Researcher: The target is a DUF448 domain-containing protein from an Actinomycetes bacterium: MRTCIGCREREESPGLLRVALEGDRIVPDIHRRIPGRGAWIHVRAACEQAATRKRAWGRALRQQGSPDASAVQEFLSARV

The starting binder is a nanobody, numbered sequentially along its chain: QVQLVESGGGLVQTGDSLRLSCAASGRTDNIIKMGWFRQAPGKERELVAAIAWIGERKYYADFAKGRFTISRDNAKNMLYLRMSSLKPEDTAVYYCAAKEFRITPRGYKVKYYWGQGTQVTVSS

Backbone model:
């Protein structure tokens, strides 16, 4: 069980996307191969938006400043 | 690198049901969403339904809600669309689509793959 950093609901980890830092970028870790601290989020635009508004990305990944979340934002967008 | 093949279309009567299938093959490990689109003659291609590969969140166009069900079988790399209560307005070519997402050293790449389509014709 993991907690979504957007909505704070718990979910079995196969139902969540792991994200992690590569340098100063937050990236989706689809294959769970990126070493280091990760965070978990539902694959929903609403959860991404909530995490961004709460500045949860930097806190969860222990990164100072405003890391580039554009890859995760595209991954989670409602666009098909 | 990804091939999509649809099947299950045909000629049916108003009120009937059909199940469309889409087989995905090739390098599918970076596919993050799949979906069904449709295009009637003289109209733009429109989303019918989509499903995320992680978490299985489903999205439906308004005209599909309550009548269509999207589903998948990850073990078989199959995507399905069950269509019920079909109407003449549902007549179209139905396309399977897949969204590939990859991280690159400078950002990310998104690529879309499309099948050739399967015809659904609903007679009154």
């Amino acid at each position: 069980m993991r907690t979504c950093i957007g909505c704070r609901e718990r979910e079995e980890s196969p139902g969540l996307l792991r994200v992690a830092l590569e340098g100063d970028r937050i990236v989706p870790d689809i294959h769970r191969r990126i070493p280091g601290r990760g965070a978990w989020i539902h694959v929903r635009a609403a959860c991404e938006q909530a995490a961004t508004r709460k500045r949860a990305w930097g806190r969860a990944l222990r990164q100072q400043g405003s890391p580039d979340a554009s890859a995760v934002q595209e991954f989670l967008s409602a666009r098909v | 690198q990804v091939q999509l093949v649809e099947s299950g279309g045909g000629l049916v009567q108003t009120g009937d049901s059909l199940r469309l299938s889409c087989a995905a093959s090739g390098r599918t490990d970076n596919i993050i969403k799949m979906g069904w689109f449709r295009q009637a003659p003289g109209k733009e291609r429109e989303l019918v339904a989509a499903i995320a590969w992680i978490g299985e969140r489903k999205y439906y166009a308004d005209f599909a809600k309550g009548r269509f069900t999207i589903s998948r079988d990850n073990a078989k790399n199959m995507l399905y669309l069950r269509m019920s209560s079909l109407k003449p307005e549902d007549t179209a070519v139905y396309y399977c689509a897949a969204k590939e997402f990859r991280i690159t050293p400078r950002g990310y790449k998104v690529k879309y793959y499309w099948g050739q389509g399967t015809q659904v014709t609903v007679s009154s």

Where is the site?

Modeller: It spans the target's strand around R25 to P28, loop residues including H31, V43 and R44, and the helix carrying E74 and F75, out to V80. All structures and effects here are a model's unverified predictions, not measurements.

Researcher: In the first round, does I32L+I54V+G107W+Y112F help or hurt?

Modeller: It is predicted to hurt greatly. Originally, binder I32 meets target F75, I54 meets target L16 and V43, G107 hydrogen-bonds to target R25, and Y112 touches target V80. The variant cannot be placed reliably, and no single substitution takes the blame.

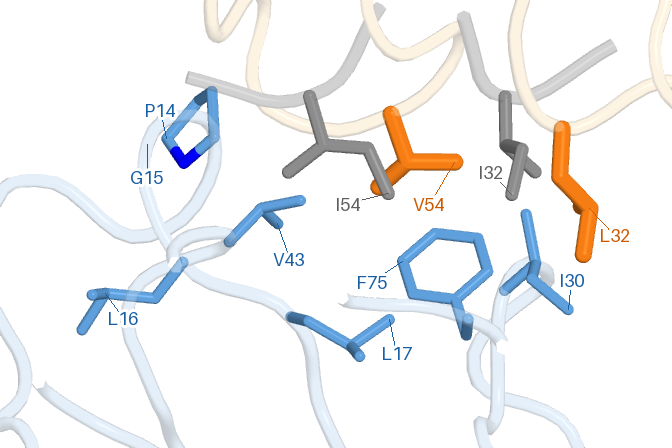
I54V and I32L, old side chains gray and new orange, with target L16, V43 and F75 in blue. These views use one predicted model apiece and draw its polar contacts as dashes; the text follows the consensus of the predictions, so the two can differ.

Researcher: Is it true that N30V+A50I would leave binding unaffected?

Modeller: No, predicted binding drops. Valine's side chain cannot keep binder N30's hydrogen bond to target H31, while I50 touches target V80 as alanine did. Binder D29 and I54 also lose contact with target H31 and L16, respectively.

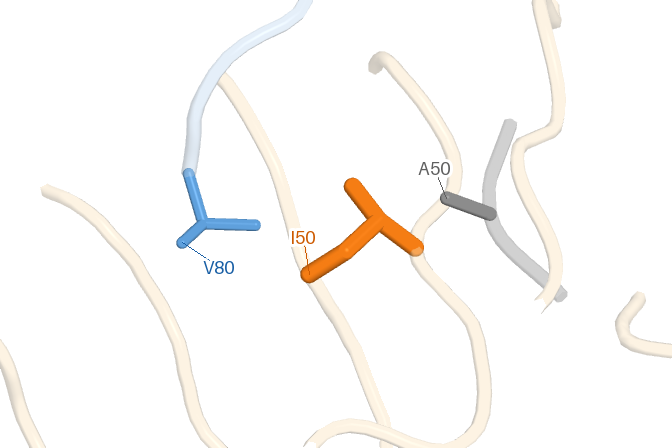
A50I beside target V80.

Researcher: Is K33Y+A50Q+A52M likely to hurt the interaction?

Modeller: Yes, it is expected to. Binder residue 33 trades hydrogen bonds to the target backbone at S77 and R79 for one at F75. Residue 50 shifts from target V80 to A78, and M52 reaches target V43 and F75. Binder D29 and N30 both release target H31, which may outweigh the gains.

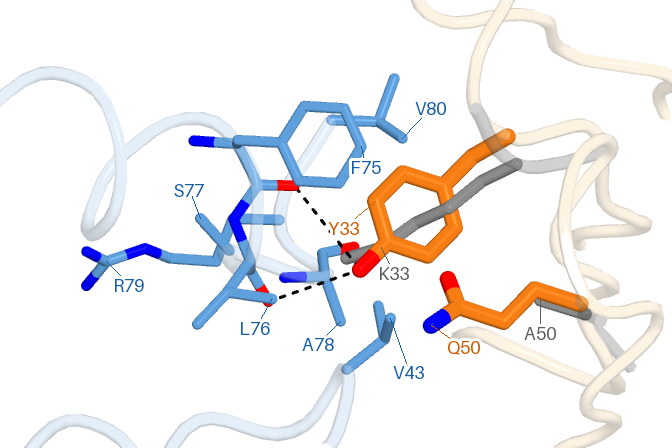
K33Y and A50Q with target V43 and F75 through V80.

Researcher: Does A52T+I103V strengthen or weaken the complex?

Modeller: It strengthens the modelled complex, giving the best design so far. Binder T52 rests against target V43, which alanine only grazed, and the smaller V103 still covers target V27 and P28. Binder P105 gains a backbone hydrogen bond to target R25, suggesting a better-seated CDR3 loop.

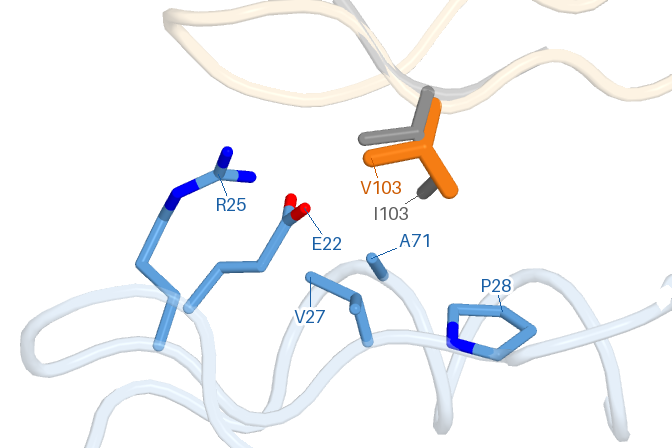
I103V with target R25, V27 and P28.

Researcher: On that design, does A50G+I54L+G55F help or hurt?

Modeller: It hurts predicted binding. Binder L54 exchanges target L16 for F75, and F55 spreads over target P14 to L16. However, G50 has no side chain to reach target V80, and hydrogen bonds from binder N30 and P105 disappear, perhaps offsetting the added packing.

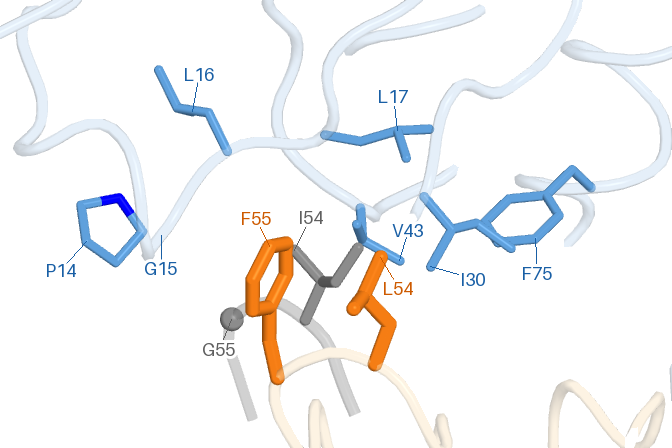
I54L and G55F with target P14 through L17, V43 and F75.

Researcher: Would I32W+G107F leave binding unaffected?

Modeller: No, computed binding falls sharply. Binder W32 still touches target F75, and F107 keeps the backbone bond to target R25. Binder P105 loses its own bond there, which hardly explains so large a drop.

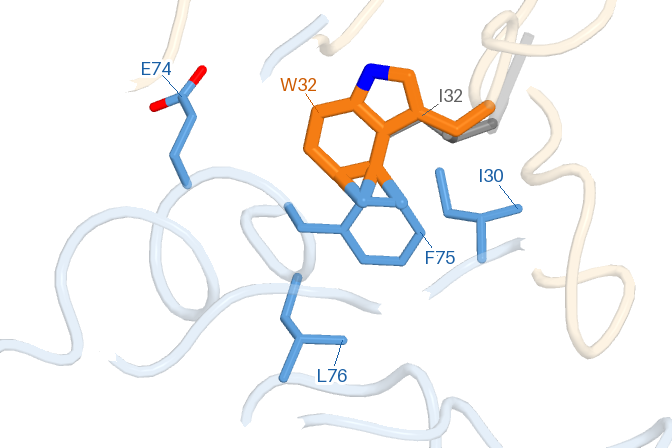
I32W near target I30 and F75.

Researcher: Is K33Y+K99T+V103Y likely to hurt?

Modeller: Yes, severely, with no dependable pose predicted. It removes binder K33, which bonds to the target backbone, and K99, which forms a salt bridge with target E74. Tyrosine at binder 103 might also crowd target V27 and P28.

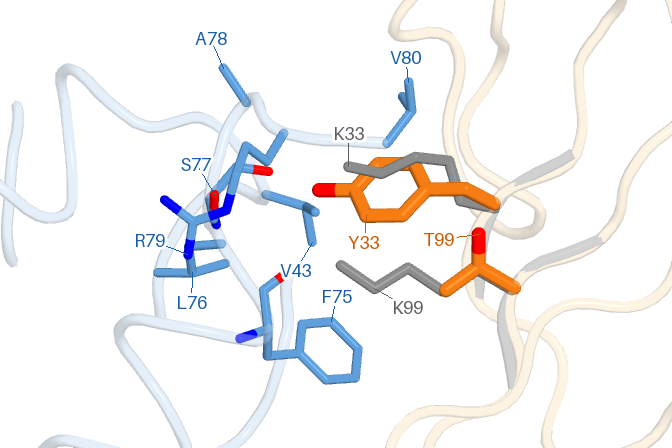
K33Y and K99T laid onto the earlier pose, near target F75 through V80.

Researcher: Does K33Q+E56G+K99V+P105R strengthen or weaken the complex?

Modeller: It greatly weakens the predicted complex. The same binder lysines go, along with P105, whose backbone bonds to target R25, and E56, which has no stable partner. The new placement is too uncertain to reveal a cause.

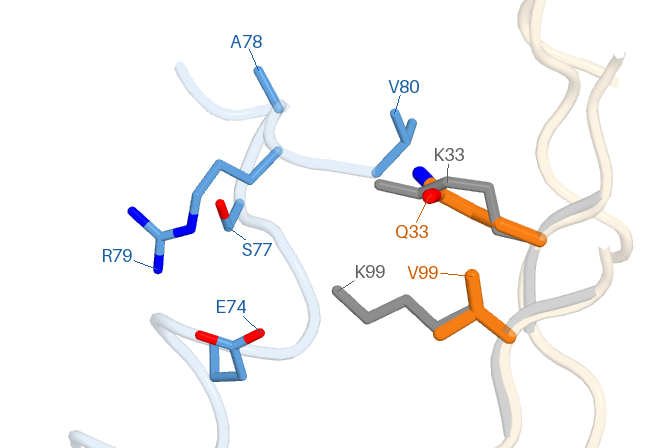
K33Q and K99V laid onto the earlier pose, near target E74 and V80.

Researcher: Does D29L+I54M+G55R+Y112F help or hurt?

Modeller: It hurts badly in the prediction, leaving no trustworthy pose. Beforehand, binder D29 touches target H31, I54 meets target L16, L17 and V43, and Y112 holds target V80. Arginine may fit poorly where G55 skims target P14 and G15, but that is conjecture.

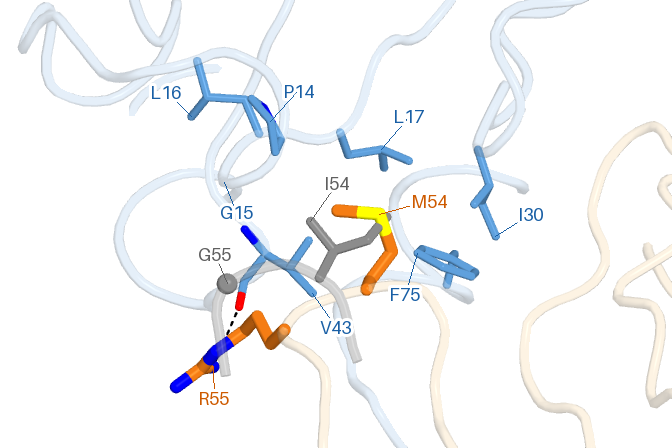
I54M and G55R with target P14 through L17 and V43.

Researcher: Is it true that K33Q+R57I+T104L+P105R would leave binding unaffected?

Modeller: No, predicted binding rises, making this the best design so far. R57I removes a positive charge beside target R44, plausibly easing repulsion. Binder Q33 loses lysine's hydrogen bonds but still touches target V80, while L104 and R105 keep their backbone bonds to target R25. Binder W53 gains target L17, V43 and F75 as I54 leaves target L16 and L17. The credit cannot be divided.

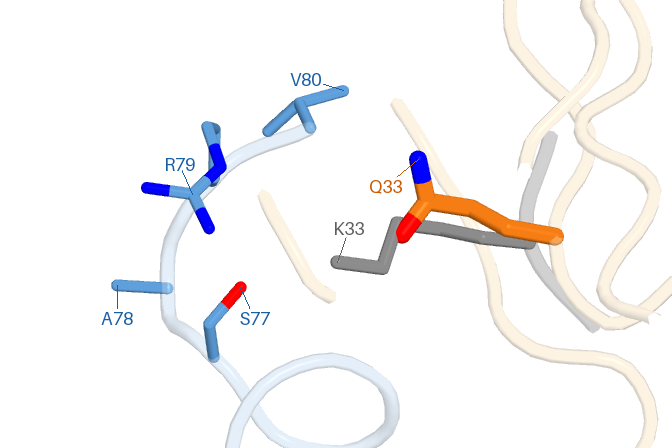
K33Q with target S77 through V80.

Researcher: From there, is K99V+K109R likely to hurt?

Modeller: No, predicted binding stays about the same, so neither is kept. Binder residue 99 swaps a hydrogen bond to target R79's backbone for packing against V80, and residue 109 has no steady partner either way. Binder Q33 gains hydrogen bonds while K58 loses one, possibly an even trade.

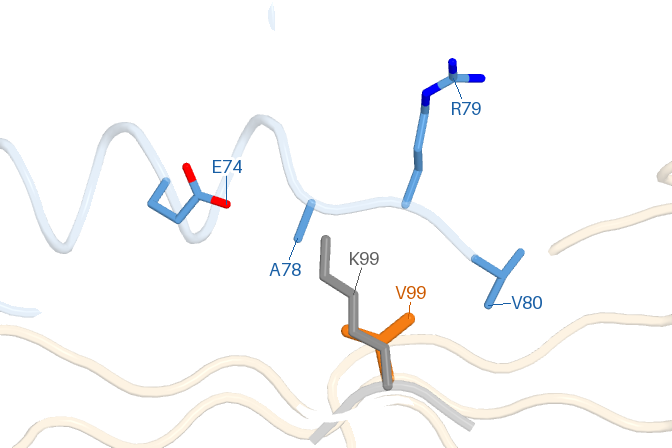
K99V with target R79 and V80.

Researcher: Does E56I+F101W strengthen or weaken the complex?

Modeller: It weakens the modelled complex. Binder E56 by now forms a salt bridge with target R44, which isoleucine cannot make. The larger W101 keeps target P28, A71 and F75 but loses E74. Either loss could matter.

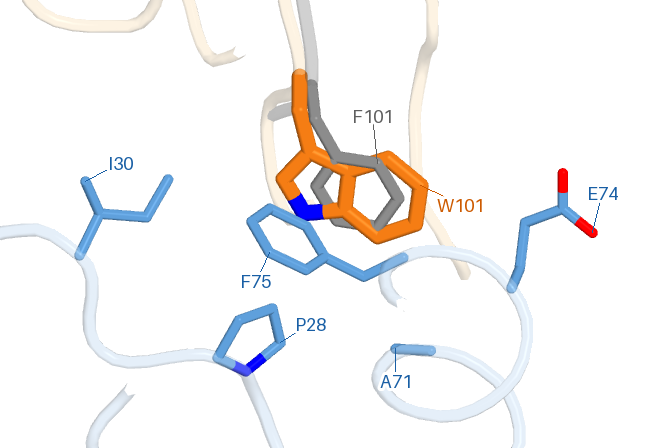
F101W with target P28, A71, E74 and F75.

Researcher: Does K58N+F101Y+V103R+L104D help or hurt?

Modeller: It is predicted to hurt greatly, and no clear pose emerges. Binder K58 had bonded to the target backbone at S77 and R79. Binder F101 and V103 had covered largely nonpolar surface around target P28, where burying a hydroxyl or charge may be costly.

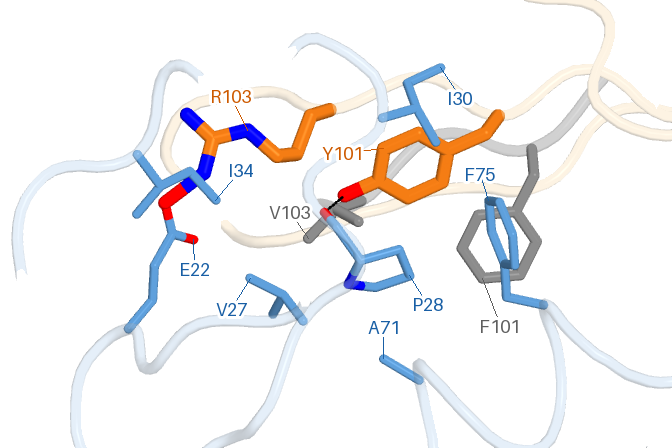
F101Y and V103R with target V27, P28, A71 and F75.

Researcher: Would E56L+V110L leave binding unaffected?

Modeller: No, computed binding drops steeply. Binder L110 makes fuller contact with target E74, but L56 gives up the salt bridge and merely brushes target P14 and G15. Binder N30 also loses its bond to target H31. Two setbacks on losing this bridge suggest it matters, though neither isolates it.

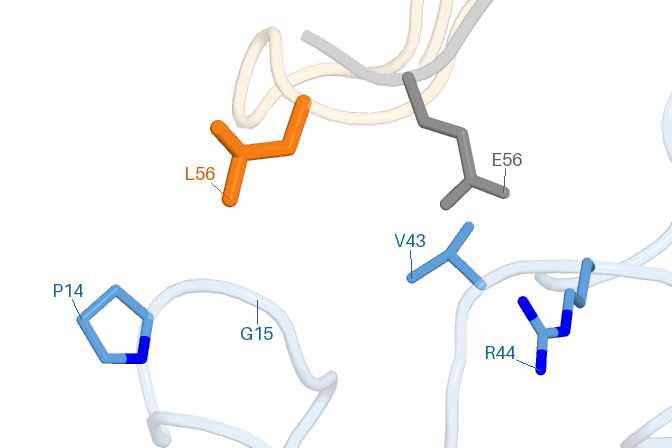
E56L with target P14, G15 and R44.

Researcher: Is K99V+K109R+Y112H likely to hurt?

Modeller: No, it is predicted to help, and becomes the best design so far. The first two substitutions were neutral together, so Y112H makes the difference in this setting. Histidine keeps tyrosine's packing against target V80, beside binder V99, but loses its hydrogen bond. The smaller ring may fit better; the contacts leave the reason open.

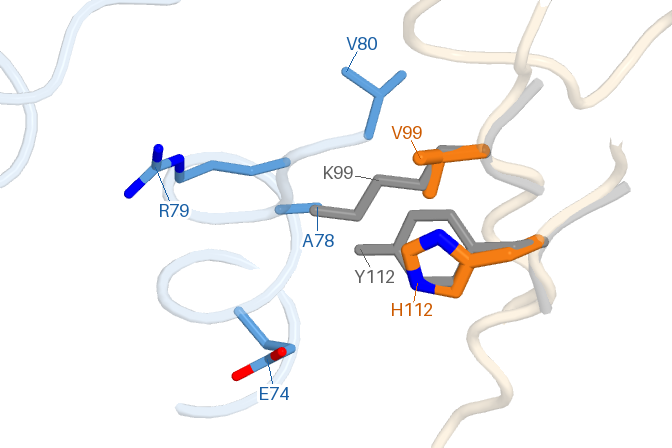
K99V and Y112H with target R79 and V80.

Researcher: Does adding G35L+R105Y strengthen or weaken the complex?

Modeller: It weakens the predicted complex greatly. Binder L35 presses against target V80, possibly displacing binder Q33, which loses its hydrogen bonds to target A78 and V80. Binder Y105 loses the backbone bond to target R25.

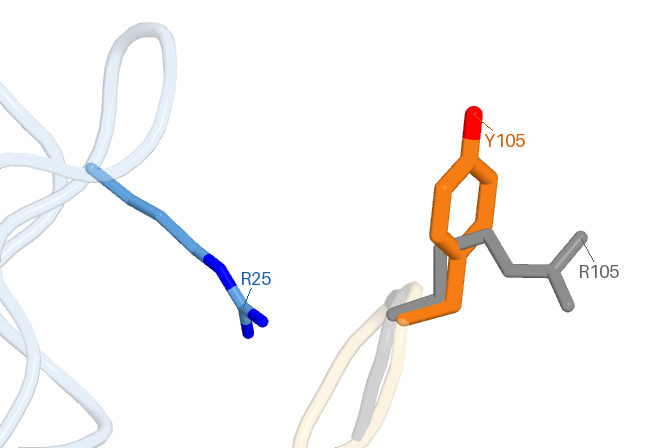
R105Y beside target R25.

Researcher: Which design is best overall?

Modeller: The one carrying K33Q+A52T+R57I+K99V+I103V+T104L+P105R+K109R+Y112H: QVQLVESGGGLVQTGDSLRLSCAASGRTDNIIQMGWFRQAPGKERELVAAITWIGEIKYYADFAKGRFTISRDNAKNMLYLRMSSLKPEDTAVYYCAAVEFRVLRRGYRVKHYWGQGTQVTVSS

It is predicted to be far better than the start, with moderate confidence in its interface.

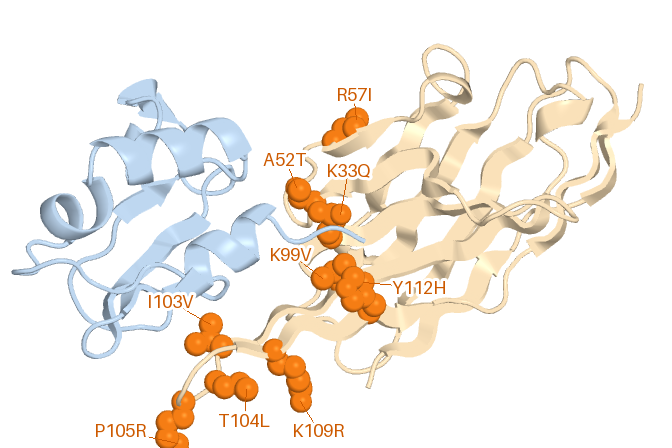
The final complex, target pale blue and binder pale orange, with substituted side chains as orange spheres.

Researcher: What does this target want from a binder?

Modeller: The predictions favor hydrophobic binder residues, I32, W53, I54, F101 and V103, over the surface formed by target V27, P28, V43 and F75. Around them, they favor polar N30 at target H31, acidic E56 and an uncharged residue 57 near target R44, and backbone bonds from binder 104, 105 and 107 to target R25. Target V80 suits the binder's Q33, V99 and H112 together.

They disfavor designs that add bulk at binder 32, 35, 101 or 107, put large polar residues at 103, or sacrifice the bonds to target H31 and R44. Since substitutions came in groups, these individual preferences remain inferences.